# Designing an antibody Fv against the BAZ1A bromodomain

A largely helical protein surface that mixes charged, polar and hydrophobic side chains poses a chemical problem. A binder must cover the nonpolar groups while replacing the hydrogen bonds that buried polar groups would otherwise make with water. Here that surface belongs to the bromodomain of BAZ1A, and the binder is an antibody Fv. All structures and effects on binding are computed estimates, untested by experiment.

Target sequence: GGVHELSAFEQLVVELVRHDDSWPFLKLVSKIQVPDYYDIIKKPIALNIIREKVNKCEYKLASEFIDDIELMFSNCFEYNPRNTSEAKAGTRLQAFFHIQAQKL

Starting design: VH: QVQLQESGPGLVKPSQTLSLTCTVSGGSIDSGYSWHWIRQHPGKGLEWIGSIRYSGRTDYNPSLKSLVTISADTSKNQFSLKLSSVTAADTAVYYCARGPYRSDWHAYMDVWGQGTTVTVSS VL: DIQMTQSPSSVSASVGDRVTITCKASQSISSYVAWYQQKPGKAPEPLIYSASYLYSGVPSRFSGSGSGTDFTLTISSLQPEDFATYYCQQANSFPLTFGQGTKLEIK

Predicted structure:
């Protein structure tokens, strides 16, 4: 039921946050530190925001939760060239996410 | 569950513009995915035509030069292909597909439409 | 453009057999390879991404391996529904390119 899905979303988000490669995704990118980020990325999102949405029961379908996680990775890959530390971390965390998402 | 459906005319005359539309249901076209057109020629394999990203960025197969335009209409949850100046060589089954960024911004196609046959003939 | 060359072009096998299909890239593509299954009259269906990761719902008898230029798709014990054409696809650089296909036929 819905209670089991919400618990699974929370567990998955916790696993993502605990992963060594979560560092680019924990919070929204700072405009001060990365001035052009929000000129390129129009739908920003981060793990702390996704976790808050899970806690507030804002996801009605598993697909909505999955789409937010995928948006987080897509933003990373859209902004960061392939050879950057951010893009490499994103690649590894996305692979981990895909394995964990099979449990949903 | 996300589903993709191609639509458009099945017969196009040489030198005309082939125009196809892909309708997305069960998901949003402005989610963090890329949206692709791929074709399959008779007796040949698959050829990537191009894509449009959720950001609006397009990428096209250089072999099609400036003949291809891919666009998106978020209000209709659709993306479209226009291929100008078609010849018999453009006869193929045309697929639309969704590409998540599973490893980078270059995509693997995780959802495909059923395909639509386009014949270019006088 | 990166050329993807599959071998064999066709293979004839029996239910229960182990089958290996290979794909060779004309230059290094790291692990940026996907595999698709296509049955006659139908669209391709995704099997594997990033060389070795199975999509949800794909039977565990399918596996992929490789990096650099040489990649394999293995079906450990063929089932009747596995007789199809298989394609690899590189995602290292645009244009995205596919192998020419491997037709797997019932013996």
């Amino acid at each position: 039921g819905g209670v089991h899905e919400l618990s699974a979303f929370e567990q998955l988000v916790v696993e993502l946050v605990r992963h060594d490669d979560s560092w680019p995704f924990l919070k929204l990118v700072s405009k001060i530190q990365v001035p052009d980020y929000y000129d390129i990325i129009k739908k920003p999102i981060a793990l702390n925001i996704i976790r808050e949405k899970v806690n507030k029961c804002e996801y009605k379908l598993a697909s909505e939760f999955i789409d937010d996680i995928e948006l987080m990775f897509s933003n990373c890959f859209e902004y960061n060239p392939r050879n950057t530390s951010e893009a490499k971390a994103g690649t590894r965390l996305q692979a981990f996410f895909h394995i964990q998402a099979q449990k949903l | 569950q996300v589903q993709l459906q191609e639509s458009g005319p099945g017969l196009v005359k040489p030198s005309q513009t082939l125009s196809l539309t892909c309708t997305v249901s069960g998901g949003s076209i402005d989610s963090g995915y890329s949206w692709h057109w791929i074709r399959q020629h008779p007796g040949k394999g698959l050829e990537w035509i191009g894509s449009i990203r959720y950001s609006g960025r397009t990428d096209y197969n250089p072999s099609l030069k400036s003949l291809v335009t891919i666009s998106a209409d978020t209000s209709k949850n659709q993306f479209s292909l226009k291929l100008s100046s078609v010849t018999a060589a453009d006869t193929a089954v045309y697929y639309c597909a969704r590409g998540p960024y599973r490893s980078d911004w270059h995509a693997y196609m995780d959802v495909w439409g059923q395909g639509t046959t386009v014949t270019v003939s006088s | 453009d990166i050329q993807m060359t599959q071998s064999p072009s066709s293979v004839s096998a029996s239910v229960g057999d182990r089958v290996t299909i290979t794909c060779k890239a004309s230059q290094s593509i790291s692990s940026y390879v996907a595999w698709y299954q296509q049955k006659p009259g139908k669209a391709p269906e995704p099997l594997i991404y990033s060389a070795s990761y199975l999509y949800s719902g794909v039977p565990s008898r399918f596996s992929g391996s490789g990096s650099g230029t040489d990649f394999t798709l293995t079906i450990s014990s063929l089932q009747p529904e596995d007789f199809a054409t298989y394609y690899c696809q590189q995602a290292n650089s645009f244009p995205l390119t596919f192998g020419q296909g491997t037709k797997l036929e019932i013996k």

HC and LC denote the binder's heavy and light chains, and numbering runs sequentially along each chain.

At the start, HC Tyr33 and HC Tyr54 lie against the target helix carrying Asp67, Glu70, Leu71, Ser74 and Asn75. CDR-H3 reaches target Phe77, Arg82, Gln94 and His98, while CDR-L2 meets target Ile99 and Gln102. Each round is compared with the reference, the best design so far.

## Round 1: HC R57K and A107Y

HC Arg57, in CDR-H2, grazes target Glu78, and HC Ala107, in CDR-H3, has no stable contact. The pair of mutations is about level with the reference by the score and is not kept.

HC Lys57 packs against target Glu78 and forms a salt bridge, while HC Tyr107 finds no partner. Hydrogen bonds to target Lys43 and Arg82 disappear elsewhere, perhaps offsetting the new bridge.

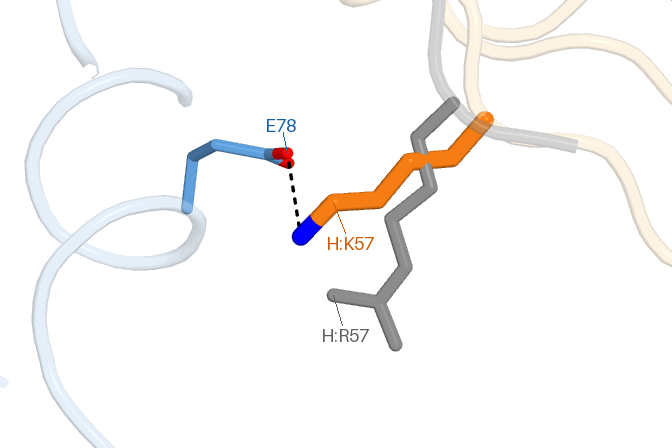
HC R57K near target Glu78, with the old side chain gray, the new one orange and target residues blue. Throughout, dashed lines are the polar contacts of just the one model drawn; the discussion ignores those that don't recur across predictions.

## Round 2: HC S55F, Y101H, S103H and W105V

HC Ser55 hydrogen-bonds to target Glu78. In CDR-H3, Tyr101 rests on target Ser74 and Phe77, Ser103 brushes target Phe77 and Thr91, and Trp105 grazes target Arg82. The calculation strongly disfavors the combination.

No reliable binding pose emerges. Losing a hydrogen-bonding hydroxyl and two large aromatic groups is a plausible cause, but the effects cannot be separated.

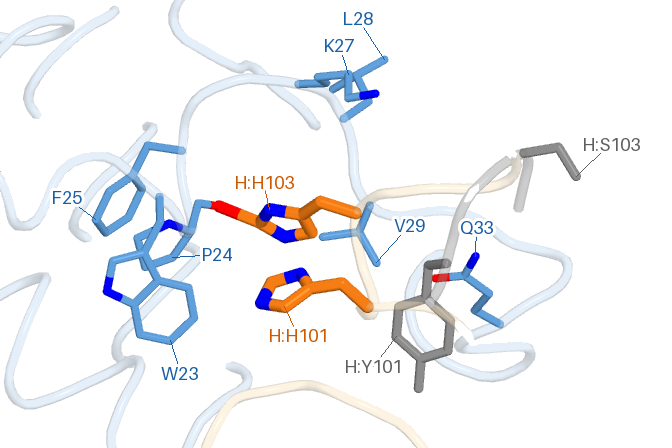
HC S103H and Y101H, with the old binder laid onto the new pose, near target Trp23, Phe25 and Leu28.

## Round 3: HC S31K and H106E, LC Y32E

HC Ser31, in CDR-H1, lightly touches target Lys43 and Asp67. HC His106 hydrogen-bonds to target Arg82, which LC Tyr32 skims. These mutations are predicted to impair binding severely.

The Fv cannot be placed with confidence. Adding carboxylates near an arginine looks complementary, but does not secure this complex.

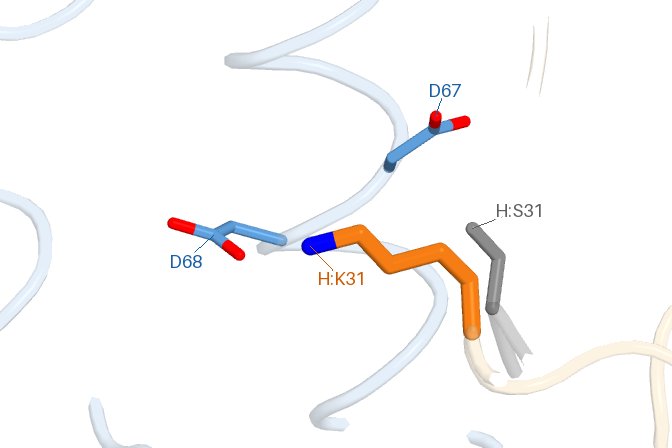
HC S31K near target Asp67 and Asp68.

## Round 4: HC R53Y, R102T, S103G and A107Y, LC S50D

HC Arg53 forms a salt bridge with target Glu78, and HC Arg102 lies against target Gln94 and hydrogen-bonds to His98. HC Ser103 brushes target Phe77 and Thr91, while HC Ala107 and LC Ser50 lack stable contacts. The variant is superior by the score and becomes the reference.

The new residues touch little: HC Thr102 and Gly103 skim the area around target Phe77 and Gln94, and the others have no steady partner. HC Pro100 now packs against target His98, while LC Asn92 loses its hydrogen bonds to target Arg82. Smaller residues may let CDR-H3 settle differently, although no single mutation can take the credit.

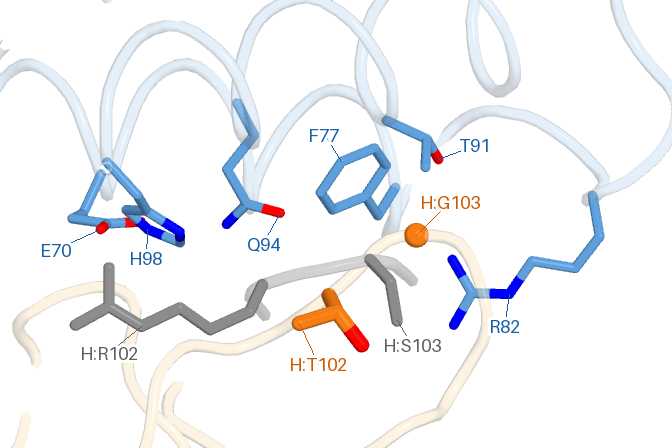
HC R102T and S103G near target Phe77, Arg82, Gln94 and His98.

## Round 5: HC R57K and G103S

HC Arg57 now forms a salt bridge with target Glu78, and HC Gly103 lightly touches target Phe77, Arg82, Thr91 and Gln94. The variant is probably inferior by the score, so the reference stands.

HC Lys57 keeps the bridge, HC Ser103 packs against target Phe77 and hydrogen-bonds to Thr91, and HC Asp104 gains a bridge to target Arg82. These added contacts do not explain the result.

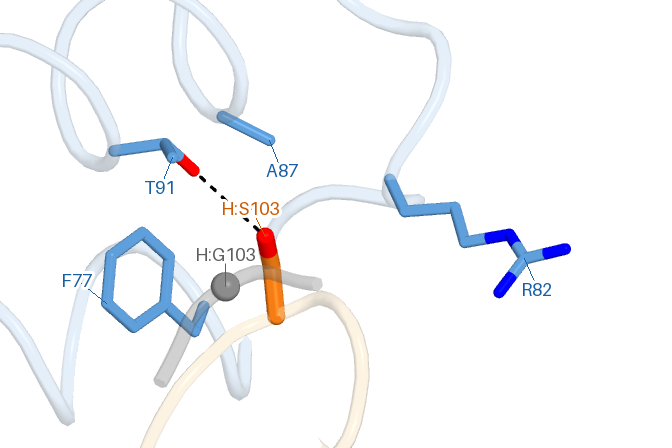
HC G103S near target Phe77, Arg82, Ala87 and Thr91.

## Round 6: HC G103S, LC Y55Q

HC Gly103 skims the patch around target Phe77, while LC Tyr55, in CDR-L2, has no stable contact. The pair is heavily disfavored by the calculation.

No dependable pose remains. LC Tyr55 might support neighboring loops, but its role is not isolated here.

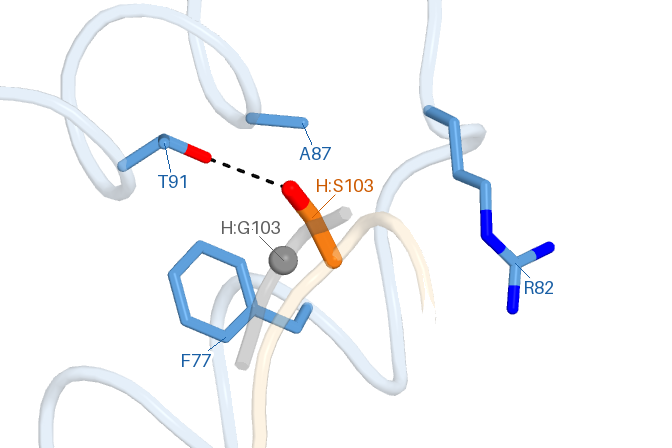
HC G103S beside target Phe77, Arg82, Ala87 and Thr91.

## Round 7: HC G103S, LC S31Y

The same glycine mutation accompanies a larger side chain at LC Ser31, a CDR-L1 residue without a steady target partner. By the score, this variant is far inferior.

The pose is too uncertain for contacts to explain the loss.

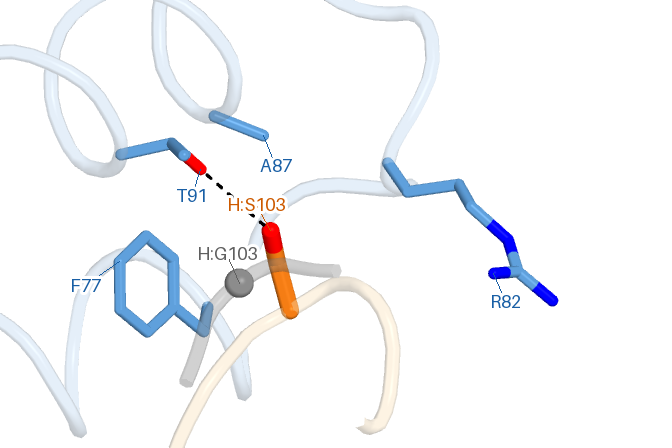
HC G103S with target Phe77, Arg82, Ala87 and Thr91.

## Round 8: HC S31K

HC Ser31 makes only glancing contact with target Asp67. Lysine here is predicted to impair binding greatly.

The Fv again lacks a reliable placement. Despite the nearby acid, a long charged side chain may fit poorly. This mutation alone could account for the outcome of round 3.

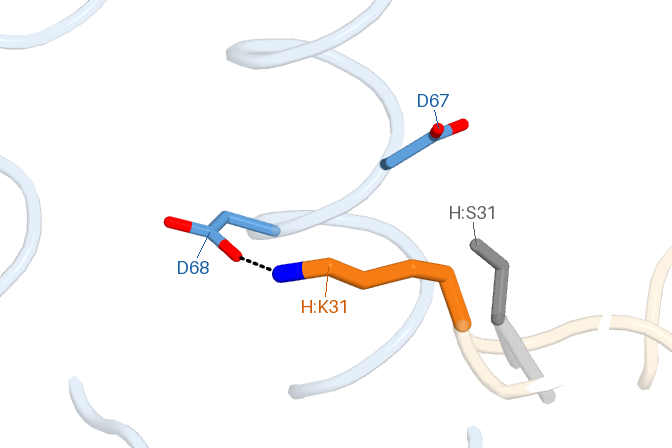
HC S31K beside target Asp67 and Asp68.

## Round 9: LC D50S

LC Asp50, in CDR-L2, has no stable target contact. The calculation favors restoring serine, and this design becomes the reference.

LC Ser50 has no steady partner either, but HC Tyr54 gains packing against target Glu78. The benefit is presumably indirect, through charge or loop positioning. A successful group of mutations, as in round 4, can therefore conceal an unfavorable member.

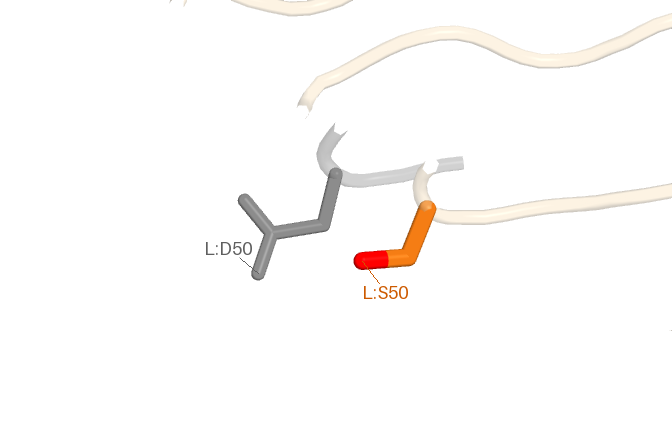
LC D50S, with no target residue close enough to be drawn.

## Round 10: HC G103S and Y108H, LC S50D

In this reference, the HC Gly103 backbone hydrogen-bonds to target Arg82. HC Tyr108 and LC Ser50 lack stable contacts. The combination is far inferior by the score.

HC Ser103 only grazes the target, and the other new residues make no steady contact. HC Tyr54 loses its packing against target Glu78 and LC Tyr49 its hydrogen bond to target Gln102, although HC Tyr101 gains packing on Glu78. Round 9 suggests that LC Asp50 contributes to the decline.

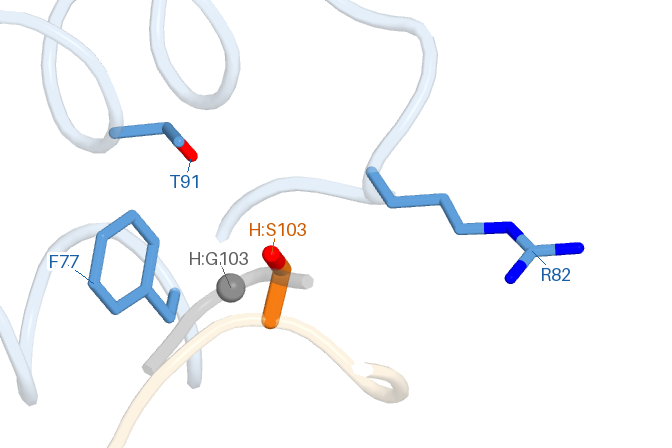
HC G103S near target Phe77, Arg82 and Thr91.

## Round 11: HC D30Q

HC Asp30, in CDR-H1, forms a salt bridge with target Lys43. Glutamine is predicted to improve binding slightly and is carried forward.

HC Gln30 packs against that lysine instead. A salt bridge must repay the cost of stripping water from its charges, so neutral packing may serve a little better here.

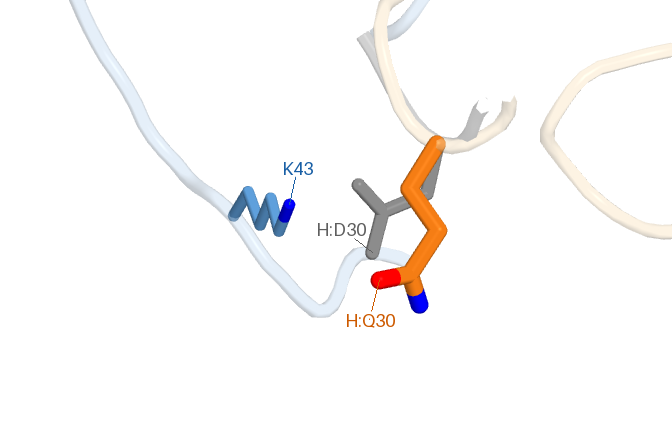
HC D30Q beside target Lys43.

## Round 12: HC Q30D, G103S and H106R

HC Gln30 rests against target Lys43, HC Gly103 grazes target Phe77, Arg82 and Thr91, and HC His106 now has no steady partner. This set is strongly disfavored by the calculation.

No trustworthy pose results. Repulsion between HC Arg106 and target Arg82 is conceivable, but the variant with glutamate there also fares badly, and neither mutation is tested alone.

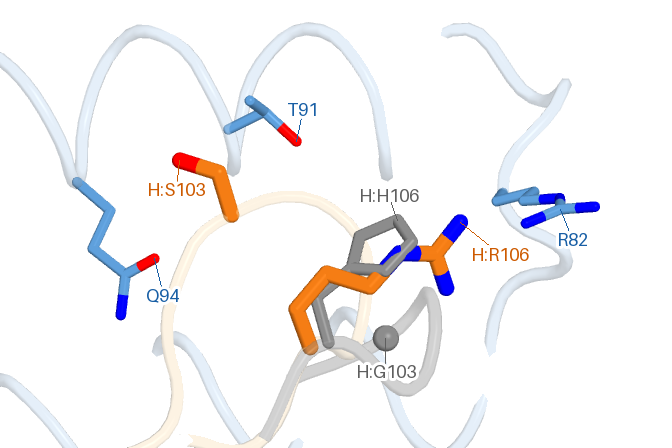
HC G103S and H106R, with the old binder laid onto the new pose, near target Arg82, Thr91 and Gln94.

## Round 13: HC Q30D and G103S, LC S31R

HC Gln30 contacts target Lys43 and HC Gly103 skims the target's Phe77 patch, whereas LC Ser31 has no stable contact. The score marks this variant as inferior.

HC Asp30 regains its salt bridge and backbone hydrogen bond to target Lys43. HC Ser103 packs against target Phe77 and hydrogen-bonds to Thr91, while LC Arg31 finds no partner. The contacts leave the loss unexplained.

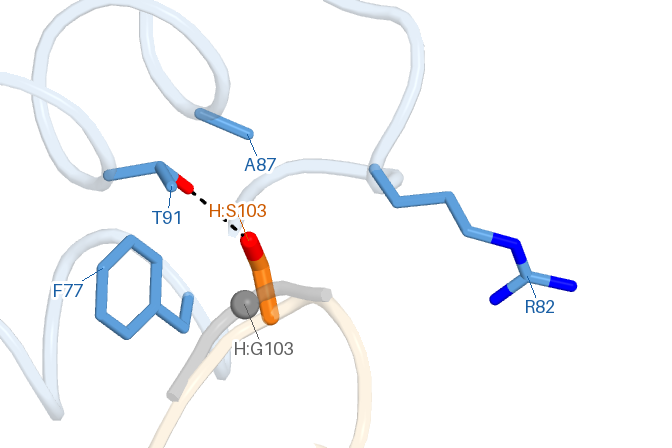
HC G103S near target Phe77, Arg82, Ala87 and Thr91.

## Round 14: HC Q30D and G103S, LC Y32W

The same HC mutations, beside target Lys43 and Phe77, accompany a change at LC Tyr32, which now lacks steady contact. Predicted binding is essentially unchanged, and the reference stays.

HC Asp30 bridges to target Lys43, HC Ser103 engages target Phe77 and Thr91, and LC Trp32 has no stable partner. Serine at HC 103 can thus be tolerated, and the contrast with round 13 points to the LC mutations.

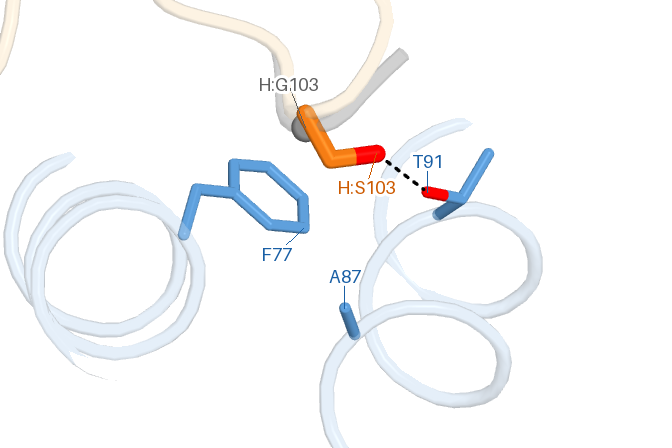
HC G103S near target Phe77, Ala87 and Thr91.

## Round 15: HC G103F, LC Y49S

HC Gly103 brushes target Phe77, Arg82 and Thr91, and the framework residue LC Tyr49 skims target His98, Ile99 and Gln102. Together the mutations are predicted to impair binding sharply.

The complex has no reliable arrangement. Phenylalanine may crowd CDR-H3, or removing the tyrosine may weaken the LC's footing.

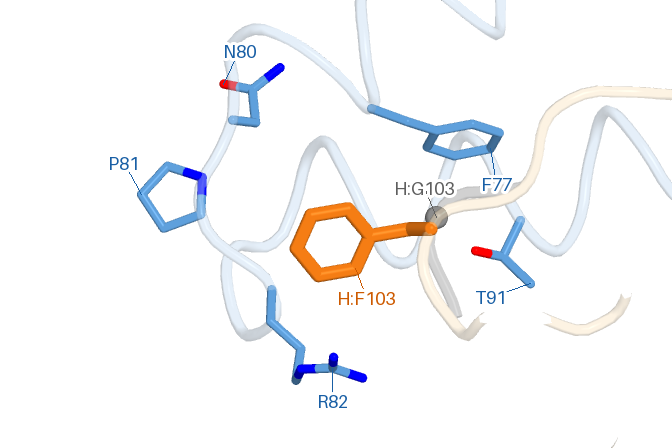
HC G103F near target Phe77, Asn80, Pro81, Arg82 and Thr91.

## What the target wants from a binder

The best design is the reference from round 11, carrying HC D30Q, R53Y, R102T, S103G and A107Y with the original LC. It is far superior to the start by the score, and its interface is modeled with moderate confidence.

Final design: VH: QVQLQESGPGLVKPSQTLSLTCTVSGGSIQSGYSWHWIRQHPGKGLEWIGSIYYSGRTDYNPSLKSLVTISADTSKNQFSLKLSSVTAADTAVYYCARGPYTGDWHYYMDVWGQGTTVTVSS VL: DIQMTQSPSSVSASVGDRVTITCKASQSISSYVAWYQQKPGKAPEPLIYSASYLYSGVPSRFSGSGSGTDFTLTISSLQPEDFATYYCQQANSFPLTFGQGTKLEIK

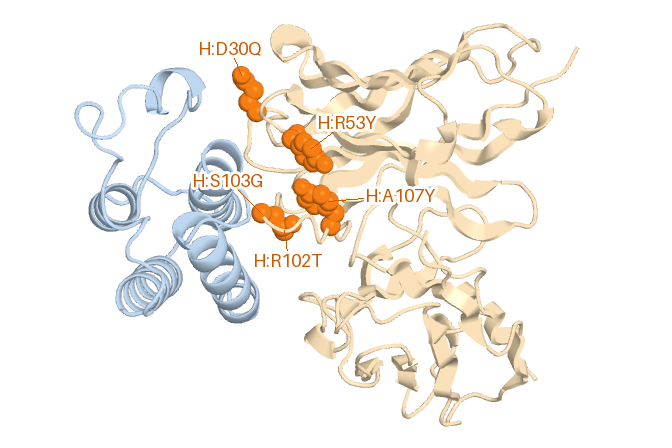
The final complex, with the target pale blue, the binder pale orange and side chains that differ from the start as orange spheres.

The predictions favor tyrosines that combine packing with hydrogen bonding: HC Tyr33 at target Asp67 and Glu70, HC Tyr54 at target Leu71, Ser74 and Asn75, and HC Tyr101 at target Ser74, Phe77 and Glu78. Target Glu78 also takes a hydroxyl from HC Ser55 and a positive charge from HC Arg57. Around this core, HC Pro100, HC Trp105 and LC Tyr53 lay their rings against target His98, Arg82 and Ile99, respectively, and the LC Leu54 backbone hydrogen-bonds to target Gln102.

The calculations also favor serine over lysine at HC 31, serine over aspartate at LC 50 and, slightly, glutamine over aspartate at HC 30. Small residues at HC 102 and 103 are supported only by grouped mutations, as are cautions against bulk at HC 103 and against removing interface aromatics. Above all, the predictions discourage adding a charge merely because its opposite lies nearby.